Interviewer: The target is a DUF4262 domain-containing protein, and the binder is a nanobody.

Target sequence: MDPIDDLRTKIDTFGWAVRNVSDADPARCLSYTVGLTAYGHPEVVMTGLPPEAGHAFLNIVGEIVVREGGRFTAGETTTELADGPAMPVIAVADTSDLTAVEAIYGGVHALQIVWTDSNGRLPWEPGYANSPGSQRLLGSH

Starting nanobody: QLQLVESGGGLVQAGGSMRLSCAASRNIVFLSMGWHRQAPGKQRELVAKIKDDDTDYADSVKGRFTISRDNTKNTVYLQMNSLKVEDTAVYYCAARRSFLTSDYWGQGTQVTVSS

Predicted starting complex, target first:
Amino acid sequence: MDPIDDLRTKIDTFGWAVRNVSDADPARCLSYTVGLTAYGHPEVVMTGLPPEAGHAFLNIVGEIVVREGGRFTAGETTTELADGPAMPVIAVADTSDLTAVEAIYGGVHALQIVWTDSNGRLPWEPGYANSPGSQRLLGSH
Amino acid sequence: QLQLVESGGGLVQAGGSMRLSCAASRNIVFLSMGWHRQAPGKQRELVAKIKDDDTDYADSVKGRFTISRDNTKNTVYLQMNSLKVEDTAVYYCAARRSFLTSDYWGQGTQVTVSS
Repeated sequence: MDPIDDLRTKIDTFGWAVRNVSDADPARCLSYTVGLTAYGHPEVVMTGLPPEAGHAFLNIVGEIVVREGGRFTAGETTTELADGPAMPVIAVADTSDLTAVEAIYGGVHALQIVWTDSNGRLPWEPGYANSPGSQRLLGSH
Repeated sequence: QLQLVESGGGLVQAGGSMRLSCAASRNIVFLSMGWHRQAPGKQRELVAKIKDDDTDYADSVKGRFTISRDNTKNTVYLQMNSLKVEDTAVYYCAARRSFLTSDYWGQGTQVTVSS
């Protein structure tokens, strides 16, 4: 089955799909939504997570945008994906990895949600427990 | 953020009735909604829940309490009849998304049943 056709089927059925891009280096892994564009909302990407975790978080994003009529906005934070510290939302400048969005919609607008380490710290904060490159930032915070 | 605001609590005599409301800031059609309560010195307990048209109740309230919802108002109700002093508690509205195991909570509304 063509991977793009599989995504189209999920979008038609559920309103969105989640695409996982795997890499031998876990820090290069990313997950992103496909389908939020049709609802006037940027797609959402998370980087540096295991695919199962990225998929779970982004399904919550899909529920909020498509089912509840909620929105995520660059420059704000969200507490709706997990119990714990707020996660910043940033605008994505480097959309080159979001190839399924380009293929389906002909253009890419995206946000990134930045997850925290086990101590609630962000990649740019002193004392961040993971290596700085473990969560690639695709835009400015 | 999803917000849940409870209302309708207060003082009521045993044997009386009261209806609680929970207004949501977003569409609730696809959420699992519920009412919980916490009496002084006790753990919070589930009272009633609703998802789609399926309802479930704690044994202590079956036949006396009814959960319902109005999707056009994004509001969930708890109709409480034949109230007993032991129903005295803070009542909390809760919502759960299908992909999560944790609930989102309102601030609670006090129900006090006097003998």

Where is the site?

Designer: It spans a target helix carrying Ile60, Glu63, Ile64, Arg67 and Glu68, and a strand and loop from Thr77 to Asp83. All structures and effects here come from comparing computed predictions, not from measurements. Numbering is sequential along each chain, with no antibody scheme.

Interviewer: The first candidate combines Asn27Arg in the nanobody's CDR1 loop with Arg97Lys and Leu100Phe in CDR3. What happens?

Designer: Asn27 rests against target Glu68 and Leu100 against Ile60, while Arg97 touches Ile64 and forms salt bridges with Glu68 and Glu80. Predicted binding is weaker. No reliable pose emerges, and the three effects can't be separated.

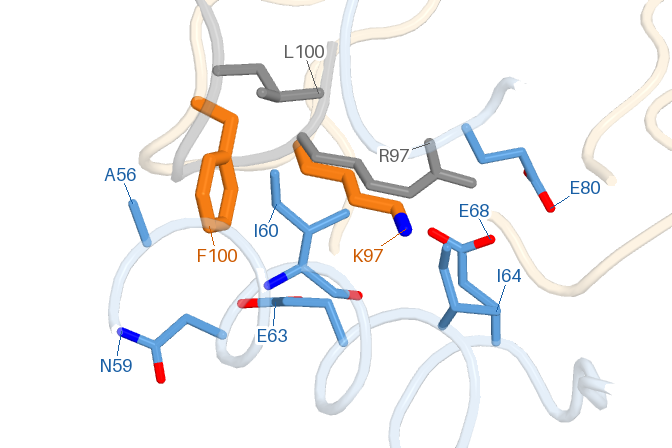
Arg97Lys and Leu100Phe overlaid on the earlier pose, with old side chains gray, new ones orange, and target residues including Ile60, Glu68 and Glu80 blue. Throughout, dashed lines are the polar contacts of just the one model drawn; only those that persist from model to model count as bonds in the text.

Interviewer: And Arg97Ala alone?

Designer: This removes the arginine linking target Glu68 and Glu80, and is computed to be unfavorable. The binder's placement becomes uncertain, plausibly because alanine has neither the reach nor the charge to pair with those glutamates.

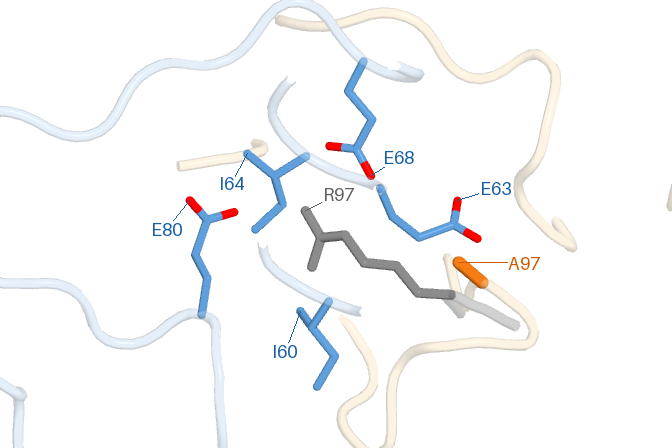
Arg97Ala overlaid on the earlier pose, near target Ile64, Glu68 and Glu80.

Interviewer: What about Arg26Tyr, Arg97Phe and Leu100Ile?

Designer: Arg26, in CDR1, touches target Gly70 and, like Arg97, pairs with Glu68 and Glu80; Leu100 meets Ile60. The combination is expected to hurt. It gives no dependable pose, but losing both positive charges beside an acidic patch is a likely cause.

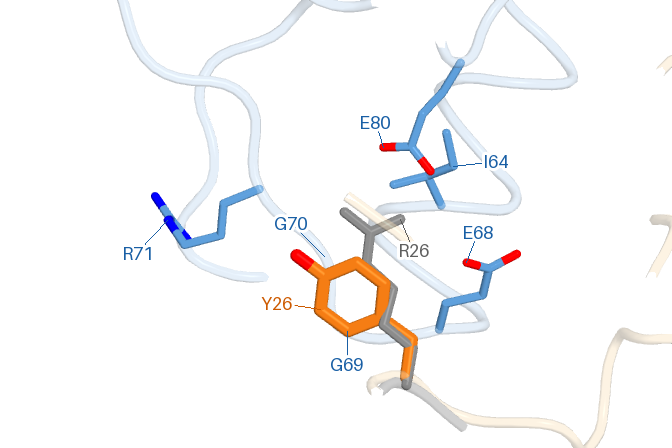
Arg26Tyr overlaid on the earlier pose, near target Glu68, Gly70 and Glu80.

Interviewer: How does Arg26Thr fare with Ser102Arg and Tyr104His in CDR3?

Designer: Arg26 holds its salt bridges, Ser102 grazes target Asp83, and Tyr104 has no consistent partner. Predicted binding is weaker, with the pose unresolved. An arginine added elsewhere apparently doesn't replace the one removed, though no change is isolated.

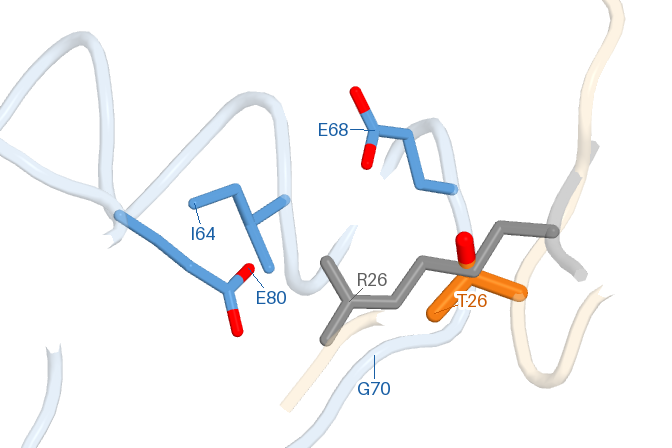
Arg26Thr beside target Ile64, Glu68, Gly70 and Glu80.

Interviewer: What does Ser98Tyr do?

Designer: This CDR3 serine hydrogen-bonds to target Glu63. Replacing it is computed to be unfavorable, and leaves no trustworthy pose. Tyrosine keeps a hydroxyl, but its ring may carry that group too far out for the same bond.

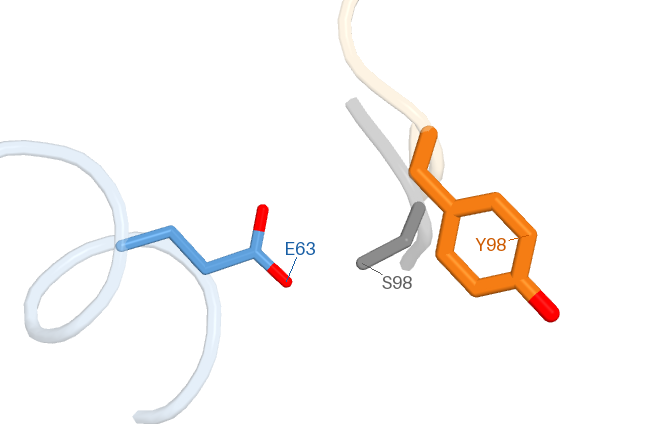
Ser98Tyr beside target Glu63.

Interviewer: And Phe30Ile, in CDR1?

Designer: The phenylalanine lies against target Arg67. The change is expected to hurt. The new contacts are uncertain; perhaps isoleucine gives up the ring's contact with arginine without offering a polar interaction in return.

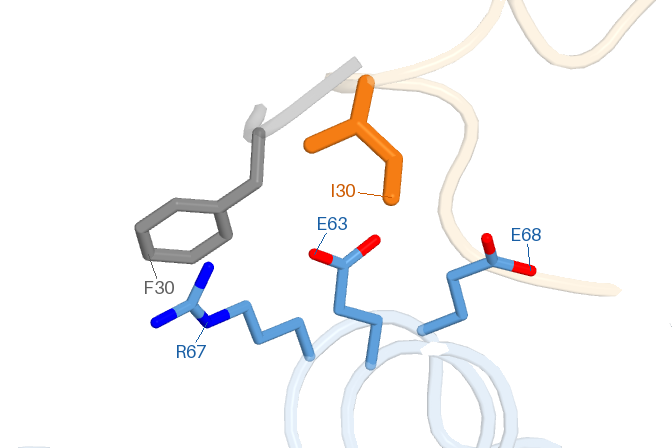
Phe30Ile beside target Glu63, Arg67 and Glu68.

Interviewer: What about Thr101Lys, in CDR3?

Designer: Thr101 makes no lasting contact with the target. Predicted binding is much stronger, and this becomes the current lead. The lysine finds no steady partner either, but Arg97 now also nestles against target Glu68, and binder Phe99 gains a backbone hydrogen bond to Glu63. Extra positive charge may suit this acidic site, though direct contacts don't explain the gain.

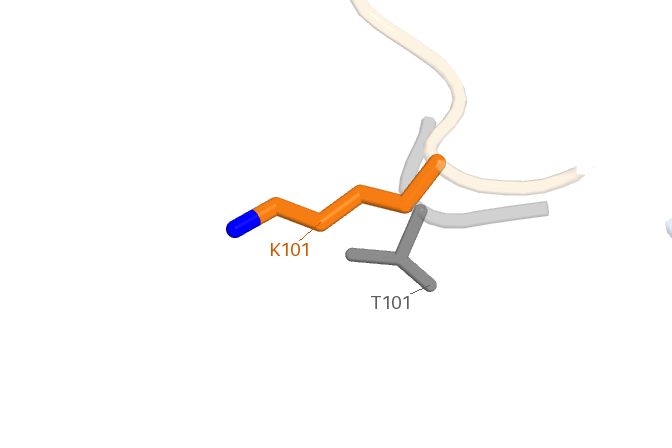
Thr101Lys, with no target residue close enough to draw.

Interviewer: On that background, what do Asn27Ser, Arg97Ile and Ser102Tyr do?

Designer: In the current lead, Asn27 shares a backbone-to-backbone hydrogen bond with target Glu68, and Ser102 bonds to Asp83. Arg97 lies along Glu63, Ile64 and Glu68, keeping its salt bridges. The candidate is computed to be strongly unfavorable and has no reliable pose. Losing Arg97 may contribute, given the alanine result.

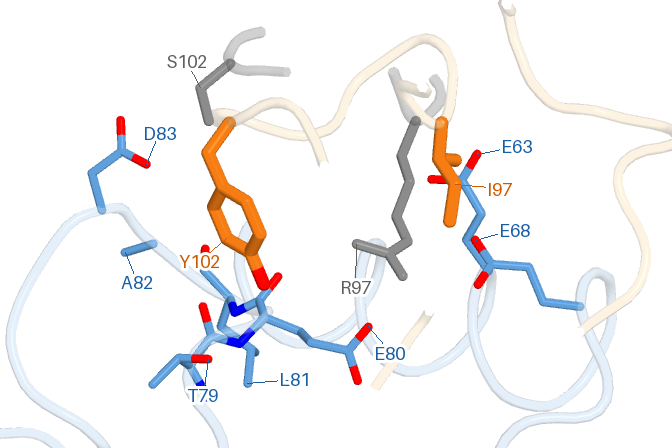
Arg97Ile and Ser102Tyr overlaid on the earlier pose, near target Glu68, Glu80 and Asp83.

Interviewer: Suppose CDR1 takes Arg26Gln, Asn27His and Phe30Asp?

Designer: Between them, the old residues engage target Arg67, Glu68, Gly70 and Glu80. Predicted binding is much weaker, and the binder can't be placed with confidence. Removing a positive charge while adding a negative one probably suits the nearby glutamates poorly.

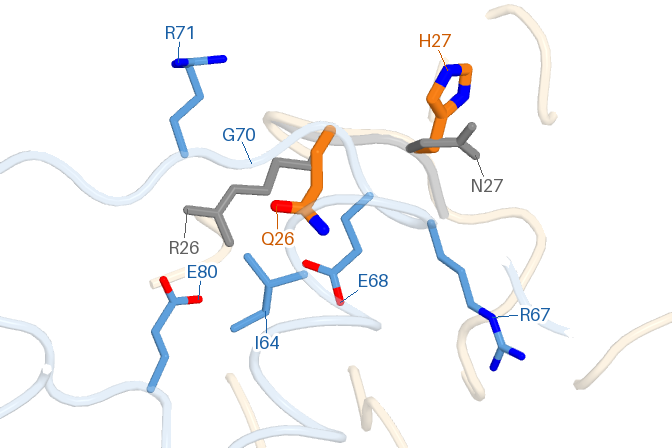
Arg26Gln and Asn27His overlaid on the earlier pose, near target Arg67, Glu68 and Glu80.

Interviewer: And if CDR3 takes Ser98Arg, Phe99His and Ser102Ile?

Designer: Ser98 and the Phe99 backbone hydrogen-bond to target Glu63, and Ser102 to Asp83. Phe99 also presses against Trp16, Asn59, Ile60 and Glu63. Together the changes are expected to hurt. Arg98 has no stable partner, His99 only brushes Ile60 and Glu63, and Ile102 sits against Ala82 and Asp83 without the hydrogen bond. Binder Leu2 loses its backbone bond to Glu80, and Arg97 some packing. These losses probably outweigh the new contact.

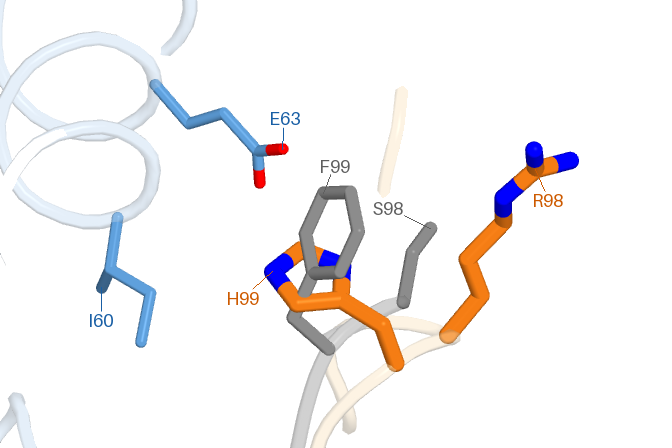
Phe99His and Ser98Arg near target Ile60 and Glu63, with the old binder overlaid on the new pose.

Interviewer: What comes of Leu100Pro?

Designer: Leu100 makes hydrophobic contact with target Ile60. Proline is computed to be highly unfavorable, with no convincing pose. It restricts the backbone and lacks an amide hydrogen, so it may distort CDR3.

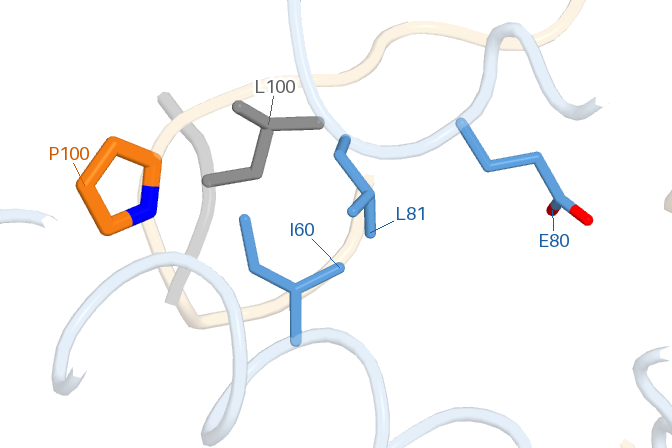
Leu100Pro beside target Ile60, Glu80 and Leu81.

Interviewer: How about Phe30Ser?

Designer: The ring still leans on target Arg67 in the current lead. With serine, predicted binding is weaker. Ser30 just skims Glu68, Arg97 loses packing against Glu63 and Glu68, and Ser98 loses its backbone bond to Glu63, although binder Tyr104 gains contact with Glu80. Serine may be too small to maintain the Arg67 contact.

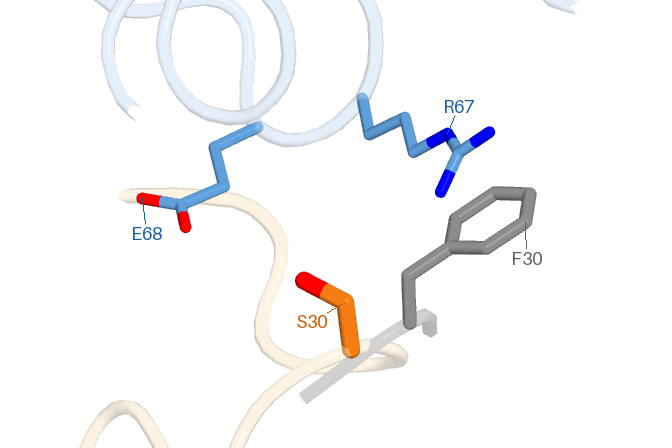
Phe30Ser beside target Arg67 and Glu68.

Interviewer: And Ile28Leu, in CDR1?

Designer: Ile28 has no persistent target contact. The change is expected to hurt badly, and the pose becomes uncertain. Contacts don't explain this; isoleucine's branching might support the loop's shape.

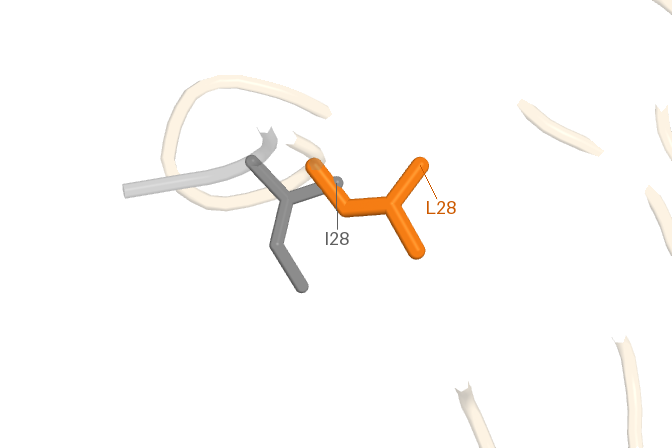
Ile28Leu, with no target residue close enough to draw.

Interviewer: What about Phe30Thr with Lys101Thr and Asp103His?

Designer: Phe30 touches target Arg67, while Lys101 and Asp103, in CDR3, lack steady partners. The candidate is computed to be favorable and becomes the current lead. Thr30 fits against Arg67 and Glu68 and hydrogen-bonds to the latter. The restored Thr101 bonds to target Asp83 through both backbone and side chain. Arg97 exchanges packing against Glu63 for a salt bridge with it and reaches Ile60, and Leu100 meets Ala82. Leu2's bond to Glu80 and Arg26's contact with Gly70 disappear.

Threonine may combine packing and hydrogen bonding as neither isoleucine nor serine does. His103 has no steady contact, but removing aspartate could ease repulsion from the acidic site. No single change can take the credit.

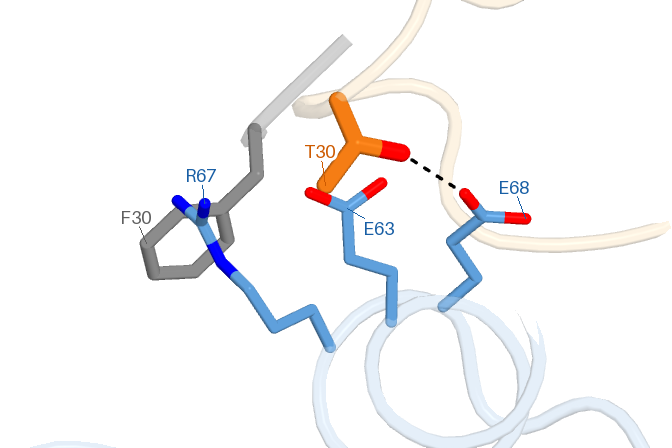
Phe30Thr beside target Glu63, Arg67 and Glu68.

Interviewer: From there, what do Arg26His, Leu100Arg and Tyr104Lys do?

Designer: Arg26 pairs with target Glu68 and Glu80, Leu100 now lies along Leu81, Ala82 and Asp83, and Tyr104 touches and hydrogen-bonds to Glu80. Predicted binding is far weaker, with no dependable pose. The new positive side chains seemingly can't make up for those specific contacts.

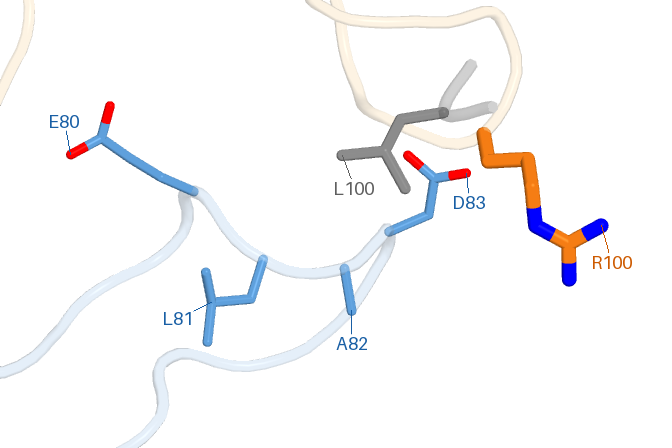
Leu100Arg overlaid on the earlier pose, near target Glu80, Leu81, Ala82 and Asp83.

Interviewer: Which design is best overall?

Designer: The one carrying Phe30Thr and Asp103His, with position 101 back at threonine. Its predicted binding is much stronger than the starting design's, and its modelled interface is moderately confident.

Final sequence: QLQLVESGGGLVQAGGSMRLSCAASRNIVTLSMGWHRQAPGKQRELVAKIKDDDTDYADSVKGRFTISRDNTKNTVYLQMNSLKVEDTAVYYCAARRSFLTSHYWGQGTQVTVSS

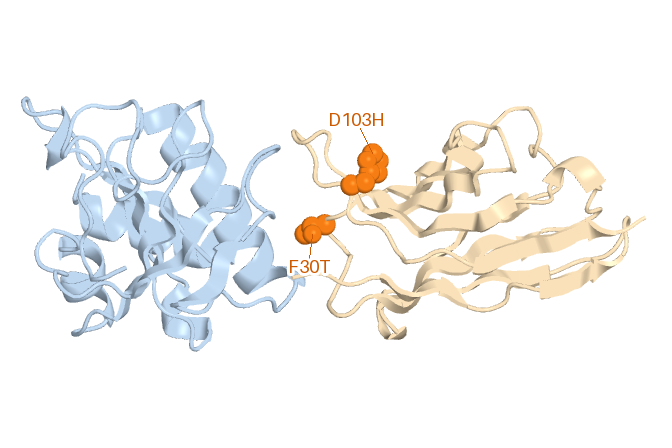
The final complex, with the target pale blue, the binder pale orange, and the Phe30Thr and Asp103His side chains as orange spheres.

Interviewer: So what does this target want from a binder?

Designer: The predictions favor arginines at binder positions 26 and 97, which together reach target Glu63, Glu68 and Glu80. Along the helix, they favor Asn27's backbone bond and a residue at 30 that keeps contact with Arg67, either phenylalanine or, in the best combination, threonine. Along the target loop, the best design uses hydrophobic Leu100 for packing, the small hydroxyl residues Thr101 and Ser102 for Asp83, Tyr104 for Glu80, and framework Gln1 for Thr79.

They disfavor the candidates that replace either arginine, as well as tyrosine at 98, proline at 100, isoleucine or serine at 30, and leucine at 28. Making CDR3 less negative may help, provided the existing salt bridges, hydrogen bonds and loop shape largely survive.